# Reading a nanobody interface with a Pseudomonas DUF4224 protein

The starting design was a 126-residue nanobody modelled against a DUF4224 domain-containing protein from Pseudomonas. All structures and binding outcomes described here came from computation, not measurement.

Target sequence: MIFLTEEELRAVSGKQKPSAQLRWLIAEKVPHMVGGDGKPKVLREKVLERLTGEQHTRPEPKLRLAS

Starting nanobody, numbered sequentially rather than by an antibody scheme: QVQLVESGGGLVQAGDSLRLSCAASGRTFSDYHYGWFRQALGKEREFVAVIFRGVDLTYYTDSVKGRFTISRDNAKNTVYLQMNSLKPEDTAVYYCARIRAGTAIYRAYRHPGTYWGQGTQVTVSS

Here is the predicted structure of the unmutated complex.
Amino acid sequence: MIFLTEEELRAVSGKQKPSAQLRWLIAEKVPHMVGGDGKPKVLREKVLERLTGEQHTRPEPKLRLAS
Amino acid sequence: QVQLVESGGGLVQAGDSLRLSCAASGRTFSDYHYGWFRQALGKEREFVAVIFRGVDLTYYTDSVKGRFTISRDNAKNTVYLQMNSLKPEDTAVYYCARIRAGTAIYRAYRHPGTYWGQGTQVTVSS
Repeated sequence: MIFLTEEELRAVSGKQKPSAQLRWLIAEKVPHMVGGDGKPKVLREKVLERLTGEQHTRPEPKLRLAS
Repeated sequence: QVQLVESGGGLVQAGDSLRLSCAASGRTFSDYHYGWFRQALGKEREFVAVIFRGVDLTYYTDSVKGRFTISRDNAKNTVYLQMNSLKPEDTAVYYCARIRAGTAIYRAYRHPGTYWGQGTQVTVSS
């Protein structure tokens, strides 16, 4: 699991401020979290998949067999 | 104004390698993402690979992962696509694109801020 660094997120989004980066992530529908410092955290593969239009069907977890 | 000129295409056999080059004009080469797209006869232009501005970050469509490598040389204002283990399904016209940061890559082909080269033909015979 590799998160984008702050520098990488600035490069990919073209946004300098965390608030603008969050708005951009929401607009592009990229899965993300917000850290305790208010800064976005986004997985490298998730942002790259969303931006390129590549999607992967997630395998069904075994732990869900009884639901 | 920016101009992009692709070169290095040709006719090769399955299993061969080719290296495509994209020479970009202008003073702001390092400020942009660059991508390779391809269009096979009768098909829509599709994403192949991207290299992001200012960071060591690349991404590839699934069908070329492990075979193709995108790179850039900021001193020469040139983007490269090294294509190894070529297959007949890689046959297409390959286009270089300059892409603004923040553009969703899959929409780049319709975005007015995206600049395209004229393309170079790659043909892979079986």

The nanobody sat on a largely helical surface. Its CDR2 residues F52, V55, L57 and Y59 covered a patch around target A11, V12 and L48, while its framework reached target T52 and E54. CDR3 made backbone hydrogen bonds from G102 to target V12 and W24, and from I105 and Y106 to target L51. Binder R107 formed a salt bridge with target E28.

## 1. T103→V

Binder T103, in CDR3, had no steady contact with the target. With valine, predicted affinity increased, and this variant became the working design. Valine found no lasting partner either, so the contacts did not explain the gain.

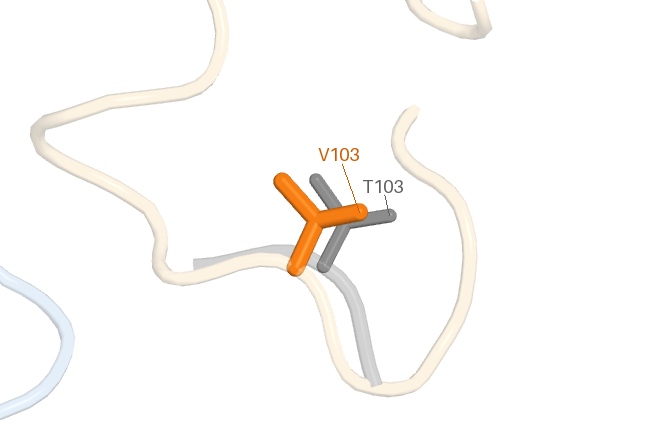
T103→V, with the old side chain gray and the new one orange; target residues, blue in other close-ups, are too distant to appear. Each close-up shows one of several predicted models, with close polar atoms joined by dashes; a bond that most other predictions lack is treated as absent in the text.

## 2. A104→L

The small CDR3 residue A104 rested against target L51. The leucine variant was expected to be a weaker binder and was set aside. Leucine added target E28, and binder F52 reached target L51, but binder Y106 lost its packing there. The larger side chain may have competed with that tyrosine for room.

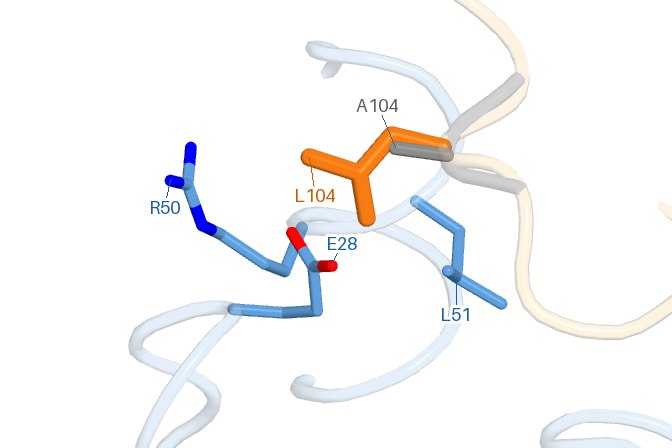
A104→L beside target E28, R50 and L51.

## 3. Y106→T

Besides its backbone bond, binder Y106 lay against target L51, T52 and G53. Computed binding went down with threonine, so tyrosine stayed. Threonine preserved these contacts except for the packing on L51, suggesting that it was too short to cover the same surface and offered nothing in exchange.

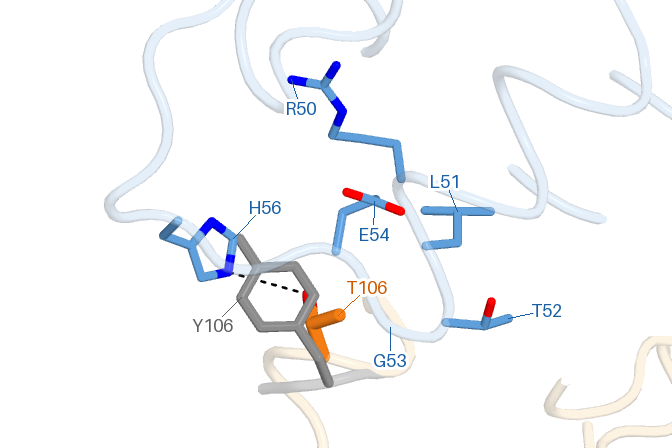
Y106→T with target R50 through E54 and H56.

## 4. G54→R/A101→L

G54 in CDR2 grazed target E7, and A101 in CDR3 skimmed target A11 through G14. By the model, this variant was far less likely to bind, and it was dropped. It could not be placed reliably on the target. Both substitutions put bulk where there may have been little room, but their effects could not be separated.

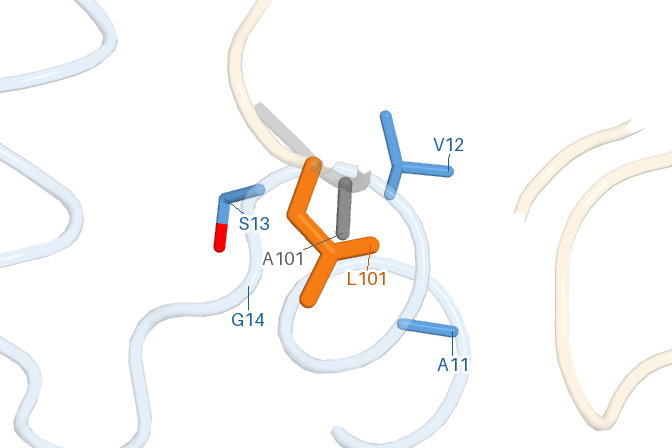
A101→L near target A11 through G14, with the variant laid onto the earlier design's pose.

## 5. Y59→L

The ring of Y59, in CDR2, spread across target L48, E49, T52 and E54. Predicted affinity fell sharply with leucine, and tyrosine was retained. No dependable binding pose emerged. Leucine is hydrophobic but lacks the flat ring and hydroxyl that probably suited this mixed nonpolar and acidic patch.

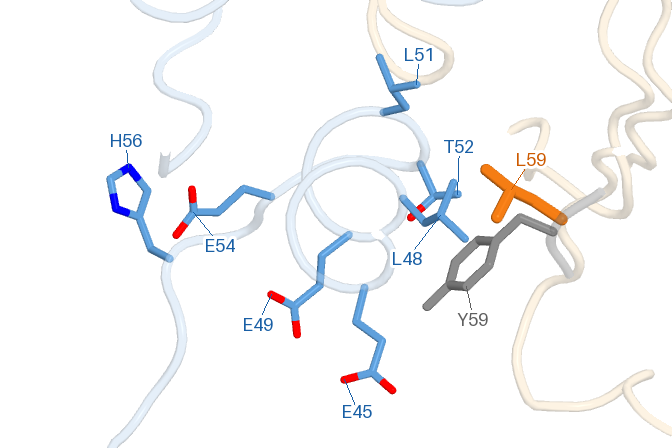
Y59→L among target residues including L48, E49, T52 and E54.

## 6. H33→Y/Y106→R

H33, in CDR1, touched target V12 and hydrogen-bonded to its backbone, while binder Y106 held target L51 through G53. The variant was expected to be a much stronger binder, and both substitutions entered the working design.

The new Y33 only brushed target L51, and R106 sat near the like-charged target R50. Binder F52 gained packing on target L51 as I105 lost it. At target E54, both a hydrogen bond from binder T61 and an unfavorable approach by binder D62 disappeared. These mixed changes did not readily explain so large a gain, and neither substitution could be credited alone.

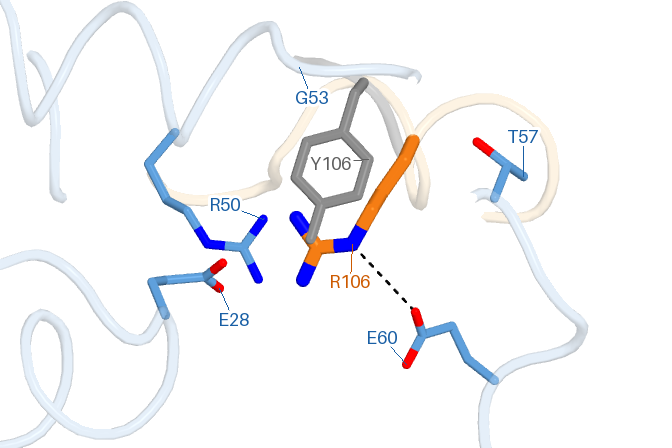
Y106→R with target E28, R50, G53, T57 and E60, the old binder laid onto the new pose.

## 7. Y33→L/Y59→F

Binder Y33 lightly touched target L51. Binder Y59 now hydrogen-bonded to target E45 and also lay against L48, E49 and T52. Computed binding dropped steeply, and both tyrosines were kept.

L33 made no steady contact, while F59 shifted to target R44, V47 and L48. Binder F52 and L57 both lost target L48. Removing the hydroxyl at position 59 may have let CDR2 slip, although the change at 33 could also have contributed.

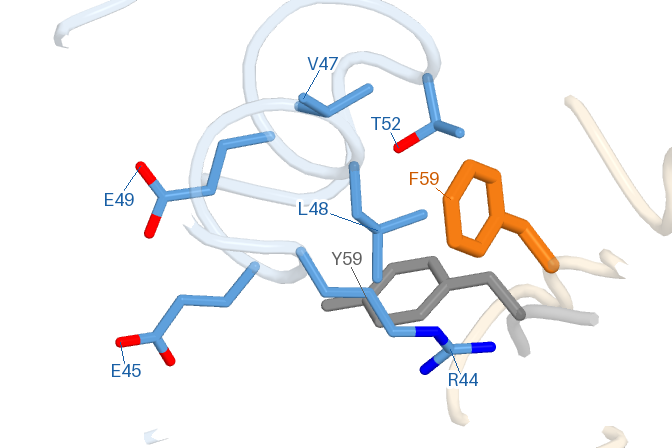
Y59→F with target R44, E45, V47, L48, E49 and T52.

## 8. I105→G

In CDR3, I105 leaned on target T52 and bonded to the backbone of target L51. Glycine was expected to hurt binding badly and was not adopted. The backbone bond survived and another formed to target R50, but the residue's packing on T52 vanished. New contacts apparently could not repay the loss of a branched side chain that filled space and restrained the loop.

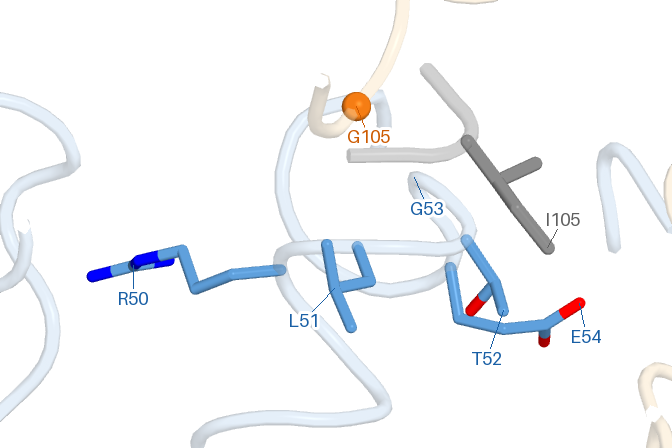
I105→G alongside target R50 through E54.

## 9. G102→D

Binder G102 used its backbone to hydrogen-bond with target V12 and W24. Aspartate brought a large decrease in predicted affinity, so glycine remained. D102 formed a salt bridge with target K15 but lost both original bonds. A side chain probably prevented the close backbone approach, and an ion pair seemed a poor replacement.

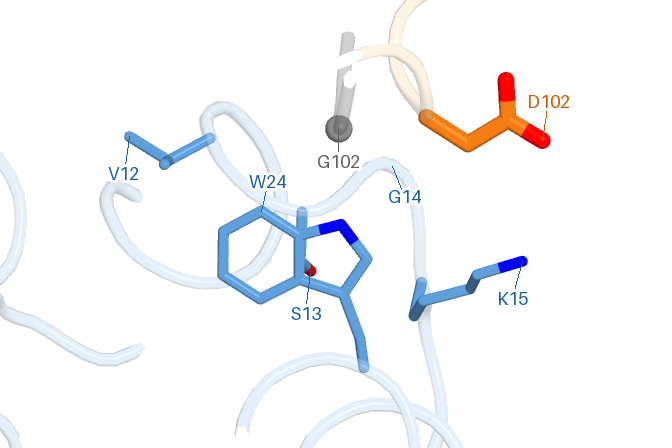
G102→D near target V12 through K15 and W24.

## 10. R106→W/Y109→S

In CDR3, R106 lay near target R50, and Y109 hydrogen-bonded to target E54. The model rated this variant less likely to bind, leaving the working design unchanged.

Tryptophan bonded to the backbone of target R50 and covered T52 and G53, whereas serine had no stable partner. Binder F52 lost target L51, and binder L57 lost target L48. These losses may have outweighed relief of the charge repulsion, though neither substitution was tested alone.

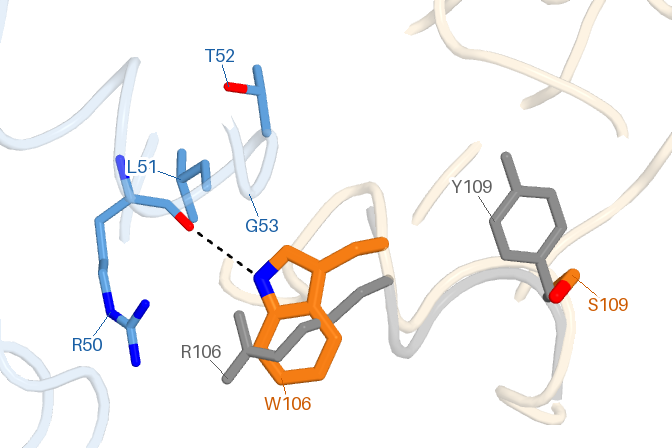
R106→W/Y109→S with target R50 through G53, the old binder laid onto the new pose.

## 11. A104→T

Binder A104 still touched only target L51. Computed binding was about the same with threonine, which was not carried forward. T104 also reached target E28, binder Y33 settled against target L51, and binder F47 and Y59 met target E54. Extra contacts alone thus did not guarantee a better prediction; perhaps partly burying a hydroxyl offset them.

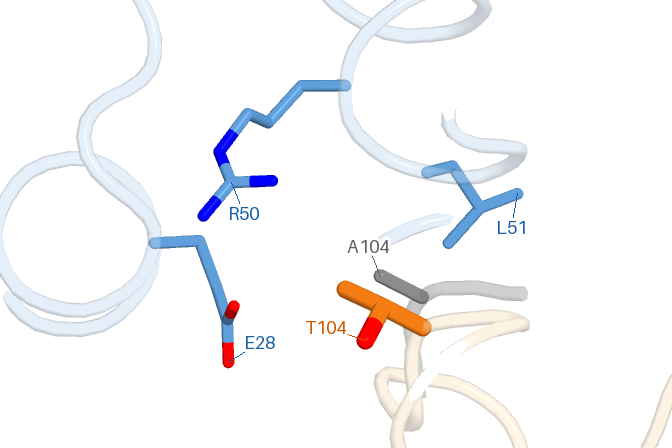
A104→T beside target E28, R50 and L51.

## 12. A104→L

Leucine again replaced the alanine resting on target L51, this time in a binder carrying Y33 and R106. Predicted affinity increased, and L104 joined the working design.

Leucine spanned target E28, R50 and L51, plausibly using the nonpolar stems of the charged residues. Binder Y33, F47 and F52 gained packing on target L51, E54 and A11, respectively. Since the same substitution had been expected to hurt in variant 2, its value depended on the background. Removing Y106 may have made room for it.

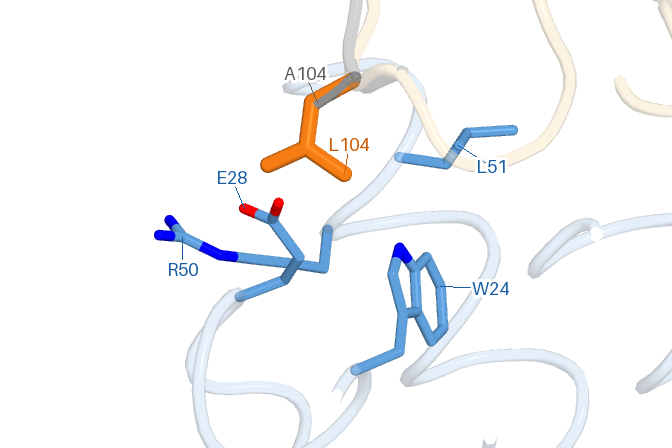
A104→L with target W24, E28, R50 and L51.

## 13. D31→Q

D31, in CDR1, made only glancing contact with target Q16. Glutamine left predicted affinity essentially unchanged, so aspartate stayed. Q31 did hydrogen-bond to target Q16, but a bond at the rim probably did little more than replace bonds to water.

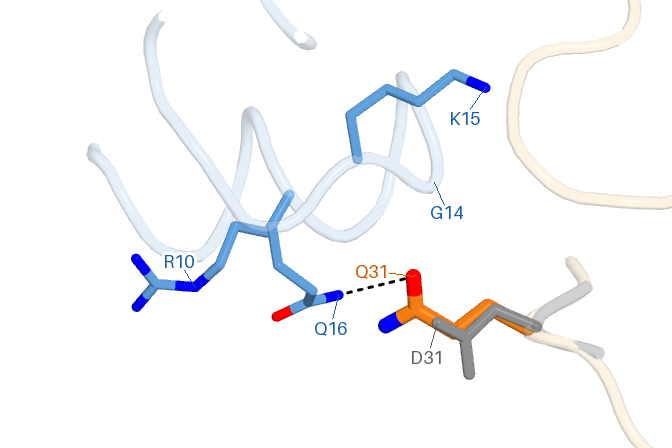
D31→Q near target R10, G14, K15 and Q16.

## 14. A101→P

Binder A101 skimmed target A11 through G14, where a helix gave way to a loop. The proline variant was expected to be a far weaker binder and was discarded.

Proline kept those light contacts, but the interface shifted elsewhere. Despite some new CDR3 contacts, binder Y59 lost its bond to target E45, and binder Y33 and F47 lost packing on target L51 and E54. Proline's restricted backbone may have reshaped the loop and tilted the nanobody.

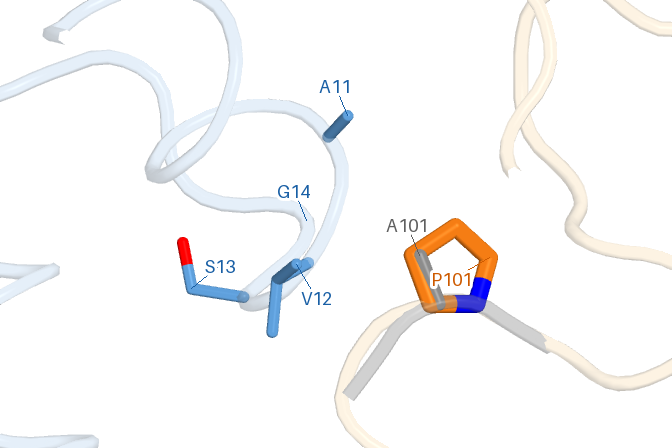
A101→P by target A11 through G14, with the old binder laid onto the new pose.

## 15. G102→V

The backbone of binder G102 remained bonded to target V12 and W24. With valine, computed binding went down sharply, and the variant was rejected. The model found no convincing placement for it. Together with the aspartate result, this suggested that the position needed glycine's small size or backbone freedom, whatever the replacement's polarity.

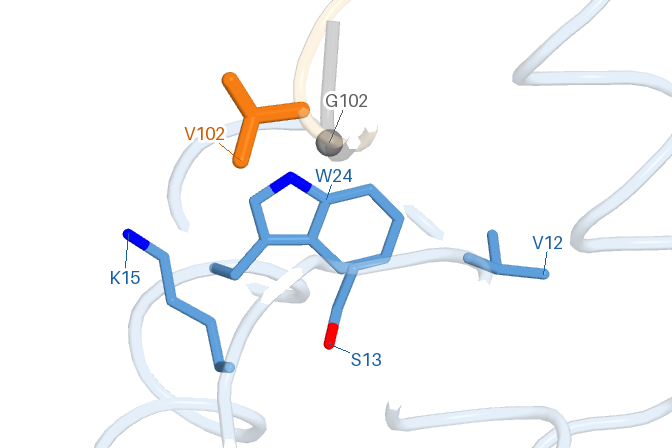
G102→V near target V12, S13, K15 and W24, with the variant laid onto the earlier design's pose.

## 16. F52→H/Y59→I

Binder F52 bridged target A11, V12, L48 and L51. Binder Y59 bonded to target E45 and lay across L48, T52 and E54. The pair of substitutions was expected to hurt binding and was not kept.

Histidine retained only target A11, adding a bond to its backbone, and isoleucine retained only target L48. CDR2 probably suffered from losing broad aromatic coverage, though each substitution's share was unknown.

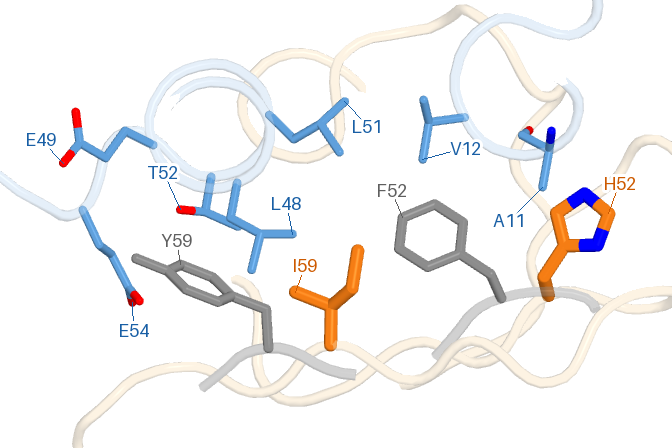
F52→H/Y59→I with target A11, V12, L48, E49, L51, T52 and E54.

## What the target favored

The best design was variant 12, carrying H33→Y/T103→V/A104→L/Y106→R. It had a confidently modelled interface and was expected to be a much stronger binder than the start.

Final sequence: QVQLVESGGGLVQAGDSLRLSCAASGRTFSDYYYGWFRQALGKEREFVAVIFRGVDLTYYTDSVKGRFTISRDNAKNTVYLQMNSLKPEDTAVYYCARIRAGVLIRRAYRHPGTYWGQGTQVTVSS

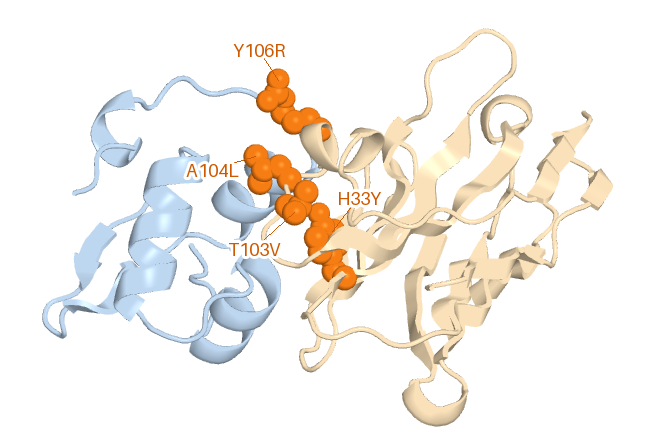
The final complex, with the target pale blue, the binder pale orange and side chains that differ from the start as orange spheres.

The predictions favored aromatic coverage from CDR2: phenylalanine at binder position 52 across target A11, V12, L48 and L51, and tyrosine at 59, bonded to target E45. Binder V55 and L57 extended this patch and R107 paired with target E28, although none of these was varied.

In CDR3, the model preferred alanine at 101, glycine at 102 for its backbone bonds, and isoleucine at 105 against target T52. It also favored V103 and the Y33/R106 pair, for reasons the contacts left unclear, and leucine at 104 only once that pair was present.

The changes to avoid, by these predictions, were a side chain at binder position 102, proline at 101, glycine at 105 and replacement of Y59. New polar contacts offered little when they came at the cost of established packing or backbone bonds.